Substitutions in a nanobody against a PilT domain-containing protein

The starting design was a 115-residue nanobody (VHH), modelled against a PilT domain-containing protein from Desulfonatronospira. It sat with all three CDRs and part of its framework on a largely helical patch of the target. Nothing here rests on measurement; the structures and outcomes are all predictions.

Target sequence: MKDKTFLDTNIFVYAIDSSGREKAKSQKARKVINEYVANMNGVISTQVMQEFFVVATCKITKKLSVDQALEYMRCISVLEIVYPDENMVFAAARKVKKYQMSFWDAMIIQSAQVSGCYFLLSEDLQHGSEVGGVKIINPFA

Starting nanobody: EVQLVESGGGLVQAGESLRLSCAASGSTSNIYYMGWYRQPPGKQREGVAAIFSTGTLAYAESVKGRFAISKANAKNTVYLQMNSLRPEDTAVYYCKVNVNDVIYWGQGTQVTVSS

The predicted pose of the binder on its target:
Amino acid sequence: MKDKTFLDTNIFVYAIDSSGREKAKSQKARKVINEYVANMNGVISTQVMQEFFVVATCKITKKLSVDQALEYMRCISVLEIVYPDENMVFAAARKVKKYQMSFWDAMIIQSAQVSGCYFLLSEDLQHGSEVGGVKIINPFA
Amino acid sequence: EVQLVESGGGLVQAGESLRLSCAASGSTSNIYYMGWYRQPPGKQREGVAAIFSTGTLAYAESVKGRFAISKANAKNTVYLQMNSLRPEDTAVYYCKVNVNDVIYWGQGTQVTVSS
């Protein structure tokens, strides 16, 4: 079975955060991302890229410039990219009703399902839970 | 504007080898990486191998030791040497490149490995 794994936005935000506020998580995130890039078994979506850009350039303490964010996004774009479509939006909306989760979390999970990921790495989603065959793992726990 | 042409696919027996090539033409300054991705029948696309402008290489675990990616910079061409082919390597293989923040994909080349 392939270890295809979806990486949620917060993993990448930790990886580029140079403020020093979460050094251990930043080091872990960089190591995890490097392993998935080197093994070509990581997956992200355009939603992850969009969220990363906004957080990295607008919200963290030591913000990236647009050029720095673009450079990082070029790196991670070697990962397999899921491009959400209309059918995925409808499926995510049904997850909101079924699982009582936010729409944006449902979109992340839907992207992991459609791309065939068995694992989803995220700090913000419930560690150890399983939704639609996708097992959620907090790599910082 | 960049155009990618893949070649080298075909039908082979398990254990045999193929070499794919992907030639980039047009405005090819600032190529950040070139990579190979494949879509097996009835499955989602997956990454196979990539070569970054720094020379760094990446390989899917399922192909390590069997496949080798390389590039000829003077030709803007990336190669995928596929040795010890297996039926599960059967897929359409696609070349992808990032040039000046624009993503280009080749049209795909079929590789079929019979047992």

Numbering runs sequentially along each chain and follows no antibody scheme. In CDR1, Y32 lay against the target's R74 and C75, and Y33 against its S77 and V78. From CDR3, K96 hydrogen-bonded to the backbone of target S77, and D101 formed a salt bridge with target R74. The CDR2 residues A50, F52 and A58 covered a hydrophobic patch made of the target's V37, A38, M40 and V78. Framework contacts included a hydrogen bond from Y37 to the backbone of target V78 and a salt bridge from R45 to target E80.

The first design carried F52Y in CDR2, and per the model, binding moved upward from the start. The phenylalanine had rested on the target's V37 and V78. The tyrosine kept V78, exchanged V37 for C75 and hydrogen-bonded to the C75 backbone, while the binder's Y37 and A50 also settled against target V78. The added hydroxyl probably gave the ring a polar anchor without costing it its hydrophobic footing. F52Y was carried forward.

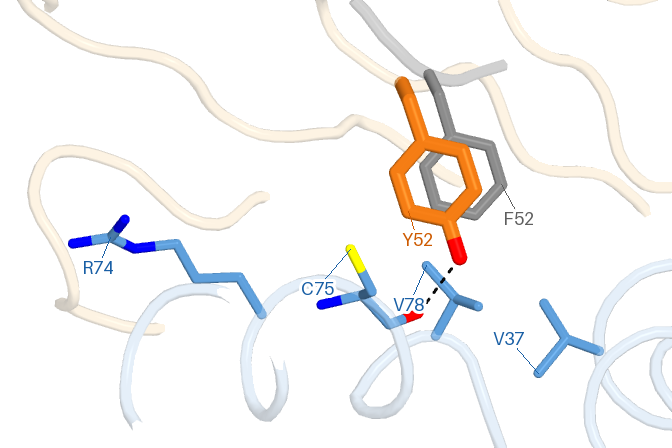
F52Y with target residues V37, R74, C75 and V78, the close-ups showing the old side chain in gray, the new one in orange and the target's residues in blue. These views use one predicted model apiece and draw its polar contacts as dashes; the description keeps to bonds found in a majority of the models.

Y32T, in CDR1, was predicted to hinder binding severely. Threonine still touched the target's R74, as tyrosine had, and the binder's Y52 and N98 picked up contacts. However, binder R45 lost its salt bridge to target E80, and binder Y37 its packing against target V78. A short, branched side chain may be a poor replacement for a broad ring lying along an arginine. Y32 stayed.

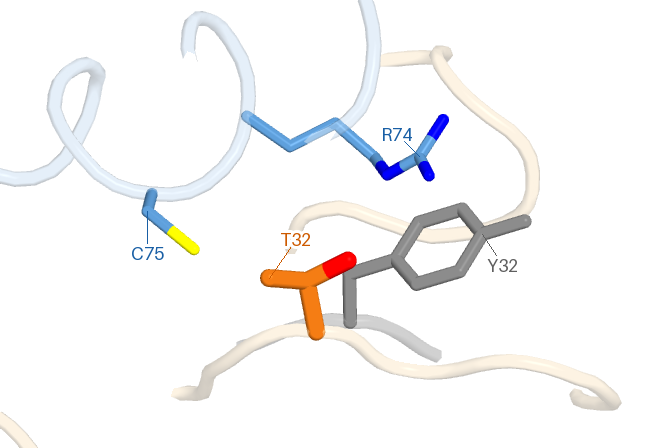
Y32T with target residues R74 and C75.

Modeling suggested that with A58N, in CDR2, the binder retained about the affinity of the best design so far. Alanine had touched the target's A38 and M40, and asparagine reached V37 as well. Any benefit of the extra reach may have been offset by placing a polar amide among nonpolar side chains. The substitution was not kept.

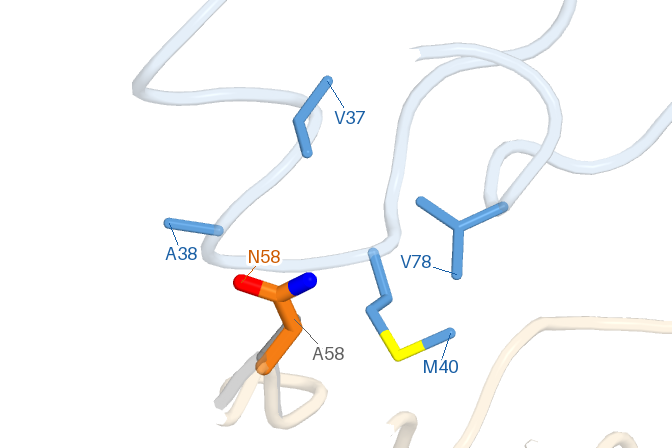
A58N with target residues V37, A38, M40 and V78.

Against the best design so far, Y32E came out far weaker in predicted binding. Tyrosine had lain against the target's R74, and a glutamate might seem a natural partner for that positive charge. The variant could not be placed reliably on the target, though, so there were no new contacts to interpret. Opposite charge apparently did not make up for the ring, and Y32E was dropped.

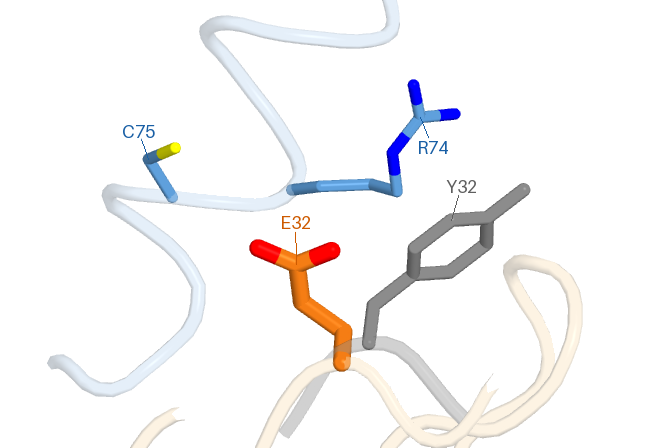
Y32E with target residues R74 and C75.

After K96L, in CDR3, modelled binding moved downward. Lysine had donated a hydrogen bond to the backbone of target S77, which a leucine side chain cannot do, and leucine found no lasting contact of its own. The binder's Y33 and Y37 gained hydrogen bonds to the target backbone, but some packing against target V78 and C75 disappeared. The lysine's bond may have helped keep its neighbours seated. K96 was retained.

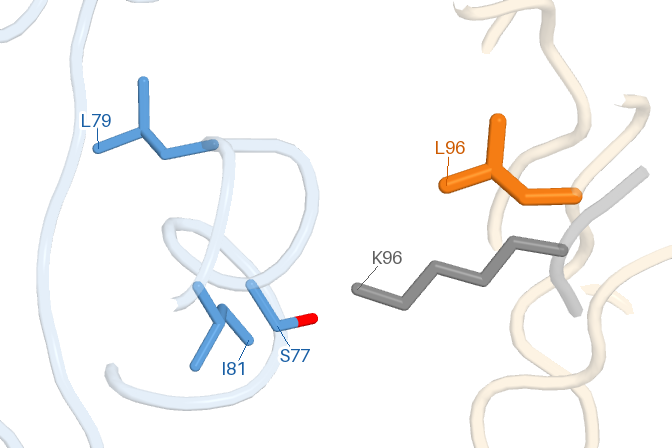
K96L with target residues S77, L79 and I81.

For this binder, Y32Q was computed to hinder binding greatly. Glutamine remained against the target's R74, but binder R45 again let go of target E80, and binder A50 came away from target V78. Merely reaching R74 seemed insufficient, which pointed to the size or flat shape of tyrosine as the useful feature. The design was set aside.

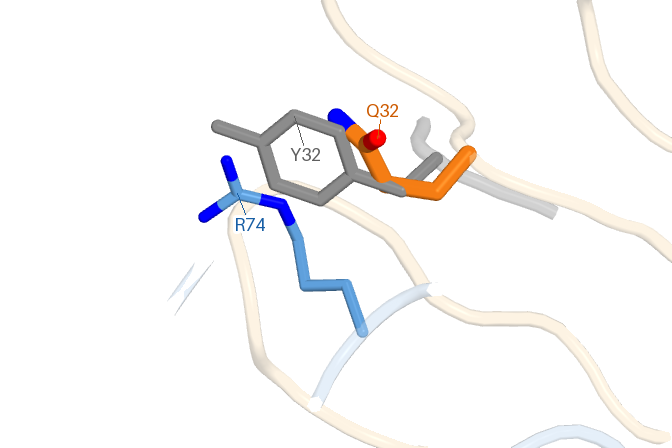
Y32Q with target residue R74.

Modeling suggested that upon A58L the binder gained affinity over the best design so far. Where alanine had met the target's A38 and M40, leucine lay against V37, M40 and V78. Elsewhere, binder E61 gained contact with target K2 and binder D101 with target R74, while binder Q44 lost a hydrogen bond to the backbone of target V114 and binder A50 left target V78. Since the similarly sized asparagine had made no difference, the gain probably came from adding nonpolar bulk to a nonpolar patch. A58L was kept alongside F52Y.

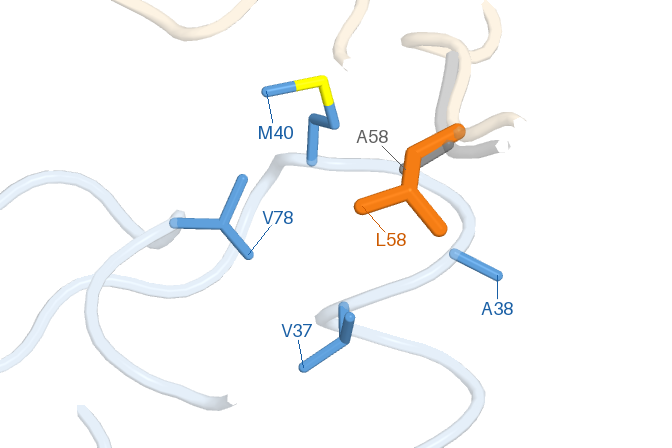
A58L with target residues V37, A38, M40 and V78.

Compared with the best design so far, now F52Y/A58L, Y33F in CDR1 was about equivalent in predicted binding. Removing the hydroxyl cost the hydrogen bonds to the side chain and backbone of target S77, but the ring still rested on S77 and V78. Those bonds may have been worth little on balance, as often happens when the same groups could bond to water instead. Tyrosine stayed in place.

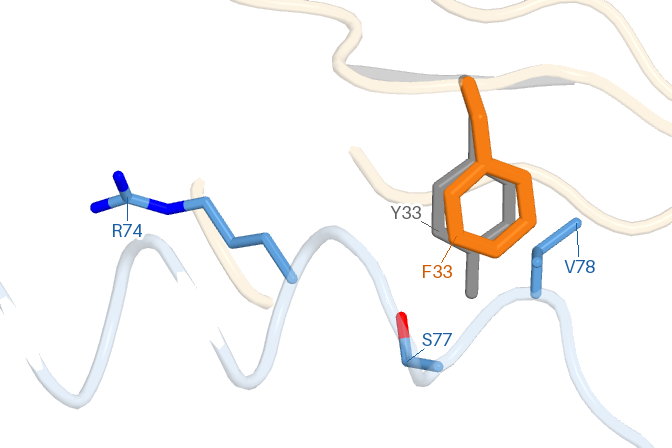
Y33F with target residues R74, S77 and V78.

Per the model, binding moved upward after N98L in CDR3. Asparagine had only grazed the target's R74 and S77, whereas leucine packed against R74, plausibly along the nonpolar stretch of its side chain. Binder D101 gave up its packing on that arginine, but binder Y32 gained a hydrogen bond to target E71 and contact with both E71 and C75. Part of the benefit may therefore have come from a better seated Y32. The best design so far became F52Y/A58L/N98L.

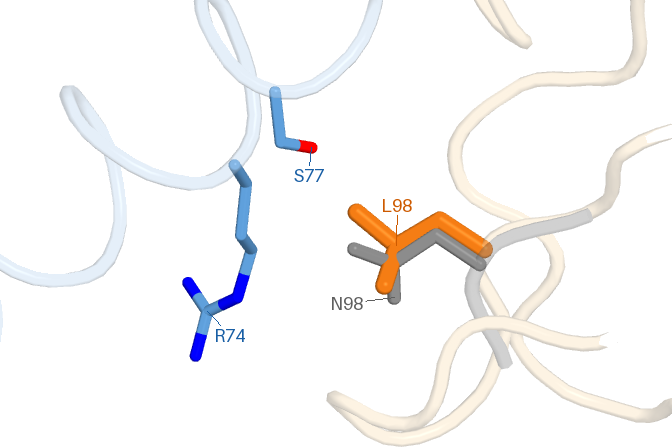
N98L with target residues R74 and S77.

D101Q, also in CDR3, was predicted to hinder binding. Aspartate had formed a salt bridge with the target's R74. Glutamine hydrogen-bonded to the same arginine and lay against it, but carried no charge. The charge pair was probably worth more than these neutral contacts, and D101 was retained.

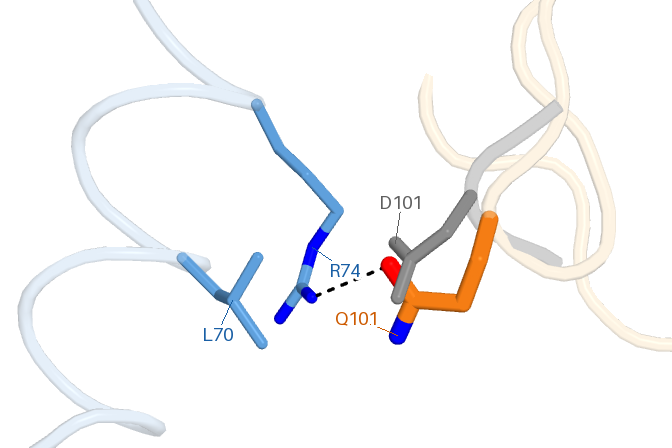
D101Q with target residues L70 and R74.

Y33F was then tried with L98 present, and modeling suggested that the binder roughly retained its affinity. In this background the tyrosine had hydrogen-bonded to the backbone of target V78 as well as to the side chain and backbone of S77. Phenylalanine lost all of that and preserved the packing on both residues, again implying that the hydroxyl added little. It was not carried forward.

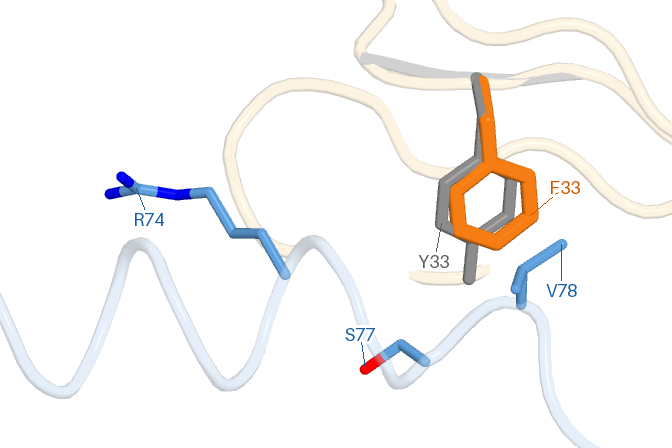
Y33F beside the target's R74, S77 and V78.

Y32L was weaker in predicted binding than the best design so far. Leucine held on to the target's R74 but lost the tyrosine's hydrogen bond to E71 and its packing against E71 and C75. Hydrophobic character alone thus seemed no substitute for a long aromatic side chain with a polar tip. The binder kept Y32.

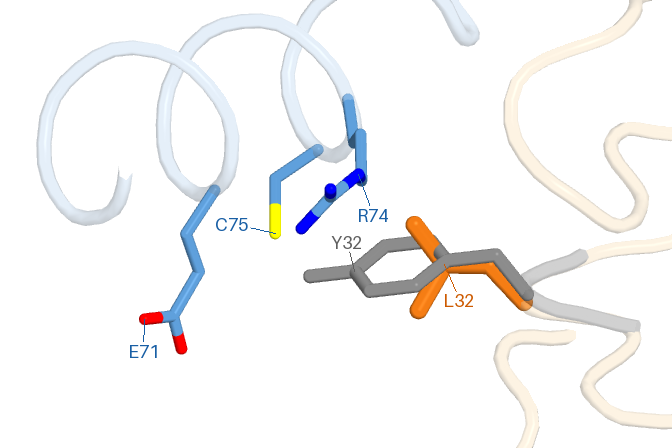
Y32L with target residues E71, R74 and C75.

With Y33L, computed binding moved downward. Leucine touched only the target's V78, giving up both the hydrogen bonds and the packing against S77. Phenylalanine had lost the same bonds without penalty, so the likelier cause was the missing ring and its coverage of S77. The substitution was discarded.

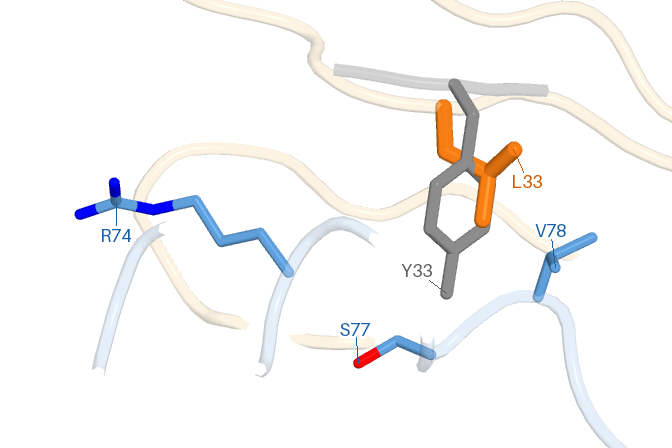
Y33L with target residues R74, S77 and V78.

For this binder, Y59F in CDR2 was essentially binding-neutral in the prediction. Both residues made the same backbone-to-backbone hydrogen bond with the target's A38. That bond does not involve the side chain, which likely explains why the hydroxyl was dispensable. The best design so far was unchanged.

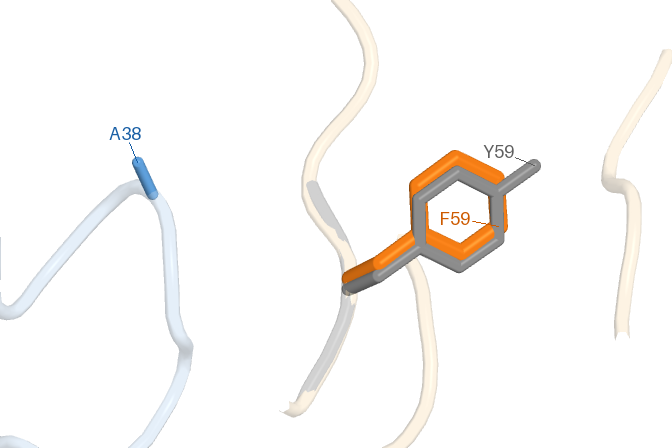
Y59F with target residue A38.

Modeling suggested that upon K96G the binder lost a great deal of affinity. Glycine has no side chain to replace the lysine's hydrogen bond to the backbone of target S77, and it may also have loosened the base of CDR3. No dependable bound arrangement emerged, so neither idea could be checked against new contacts. Lysine stayed.

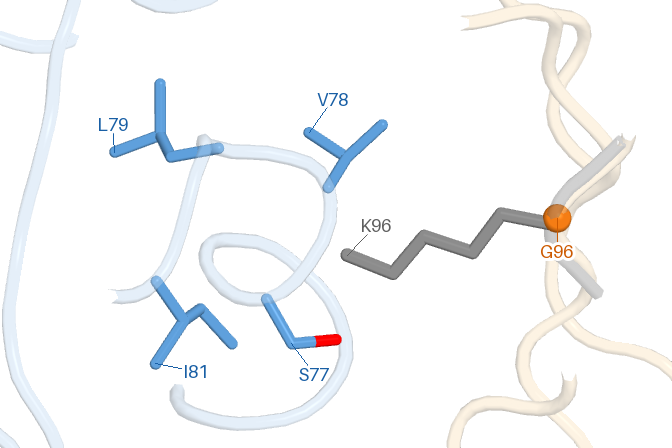
K96G laid onto the earlier design's pose, with target residues S77, V78, L79 and I81.

Set against the best design so far, K96N was predicted to bind far more weakly. Asparagine can donate a hydrogen bond, but it is uncharged and much shorter than lysine, and perhaps could not reach the backbone of target S77. This remained a guess, because the variant's position on the target was uncertain. It was not kept.

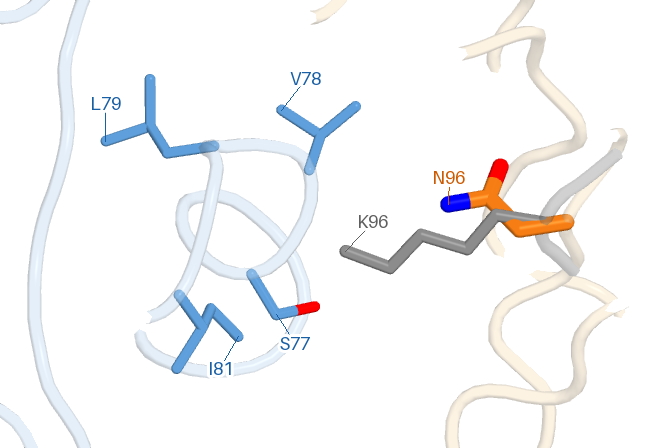
K96N laid onto the earlier design's pose, with target residues S77, V78, L79 and I81.

The best design overall was F52Y/A58L/N98L. It was predicted to bind far better than the starting nanobody, and its interface was modelled with confidence.

Final nanobody: EVQLVESGGGLVQAGESLRLSCAASGSTSNIYYMGWYRQPPGKQREGVAAIYSTGTLLYAESVKGRFAISKANAKNTVYLQMNSLRPEDTAVYYCKVLVNDVIYWGQGTQVTVSS

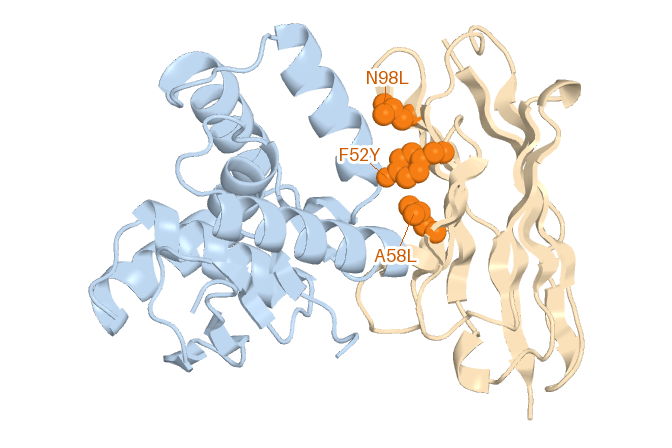
The whole final complex, with the target in pale blue, the binder in pale orange and the side chains changed by F52Y/A58L/N98L as orange spheres.

For this target, the predictions favored a binder that surrounded R74 and its helical neighbours with complementary side chains: tyrosine at binder position 32, a nonpolar leucine at 98 and a negatively charged aspartate at 101. They also favored hydrogen bonds to the target backbone, from tyrosine at 52 to C75 and from the long lysine at 96 to S77. The target's S77 and V78 were best covered by an aromatic ring at 33, and its V37, M40 and V78 patch by a hydrophobic leucine at 58. The hydroxyls at binder positions 33 and 59 appeared optional. The things to avoid, going by the predictions, were trading the rings at 32 or 33 for non-aromatic side chains, replacing K96 with a shorter uncharged residue, and neutralizing D101.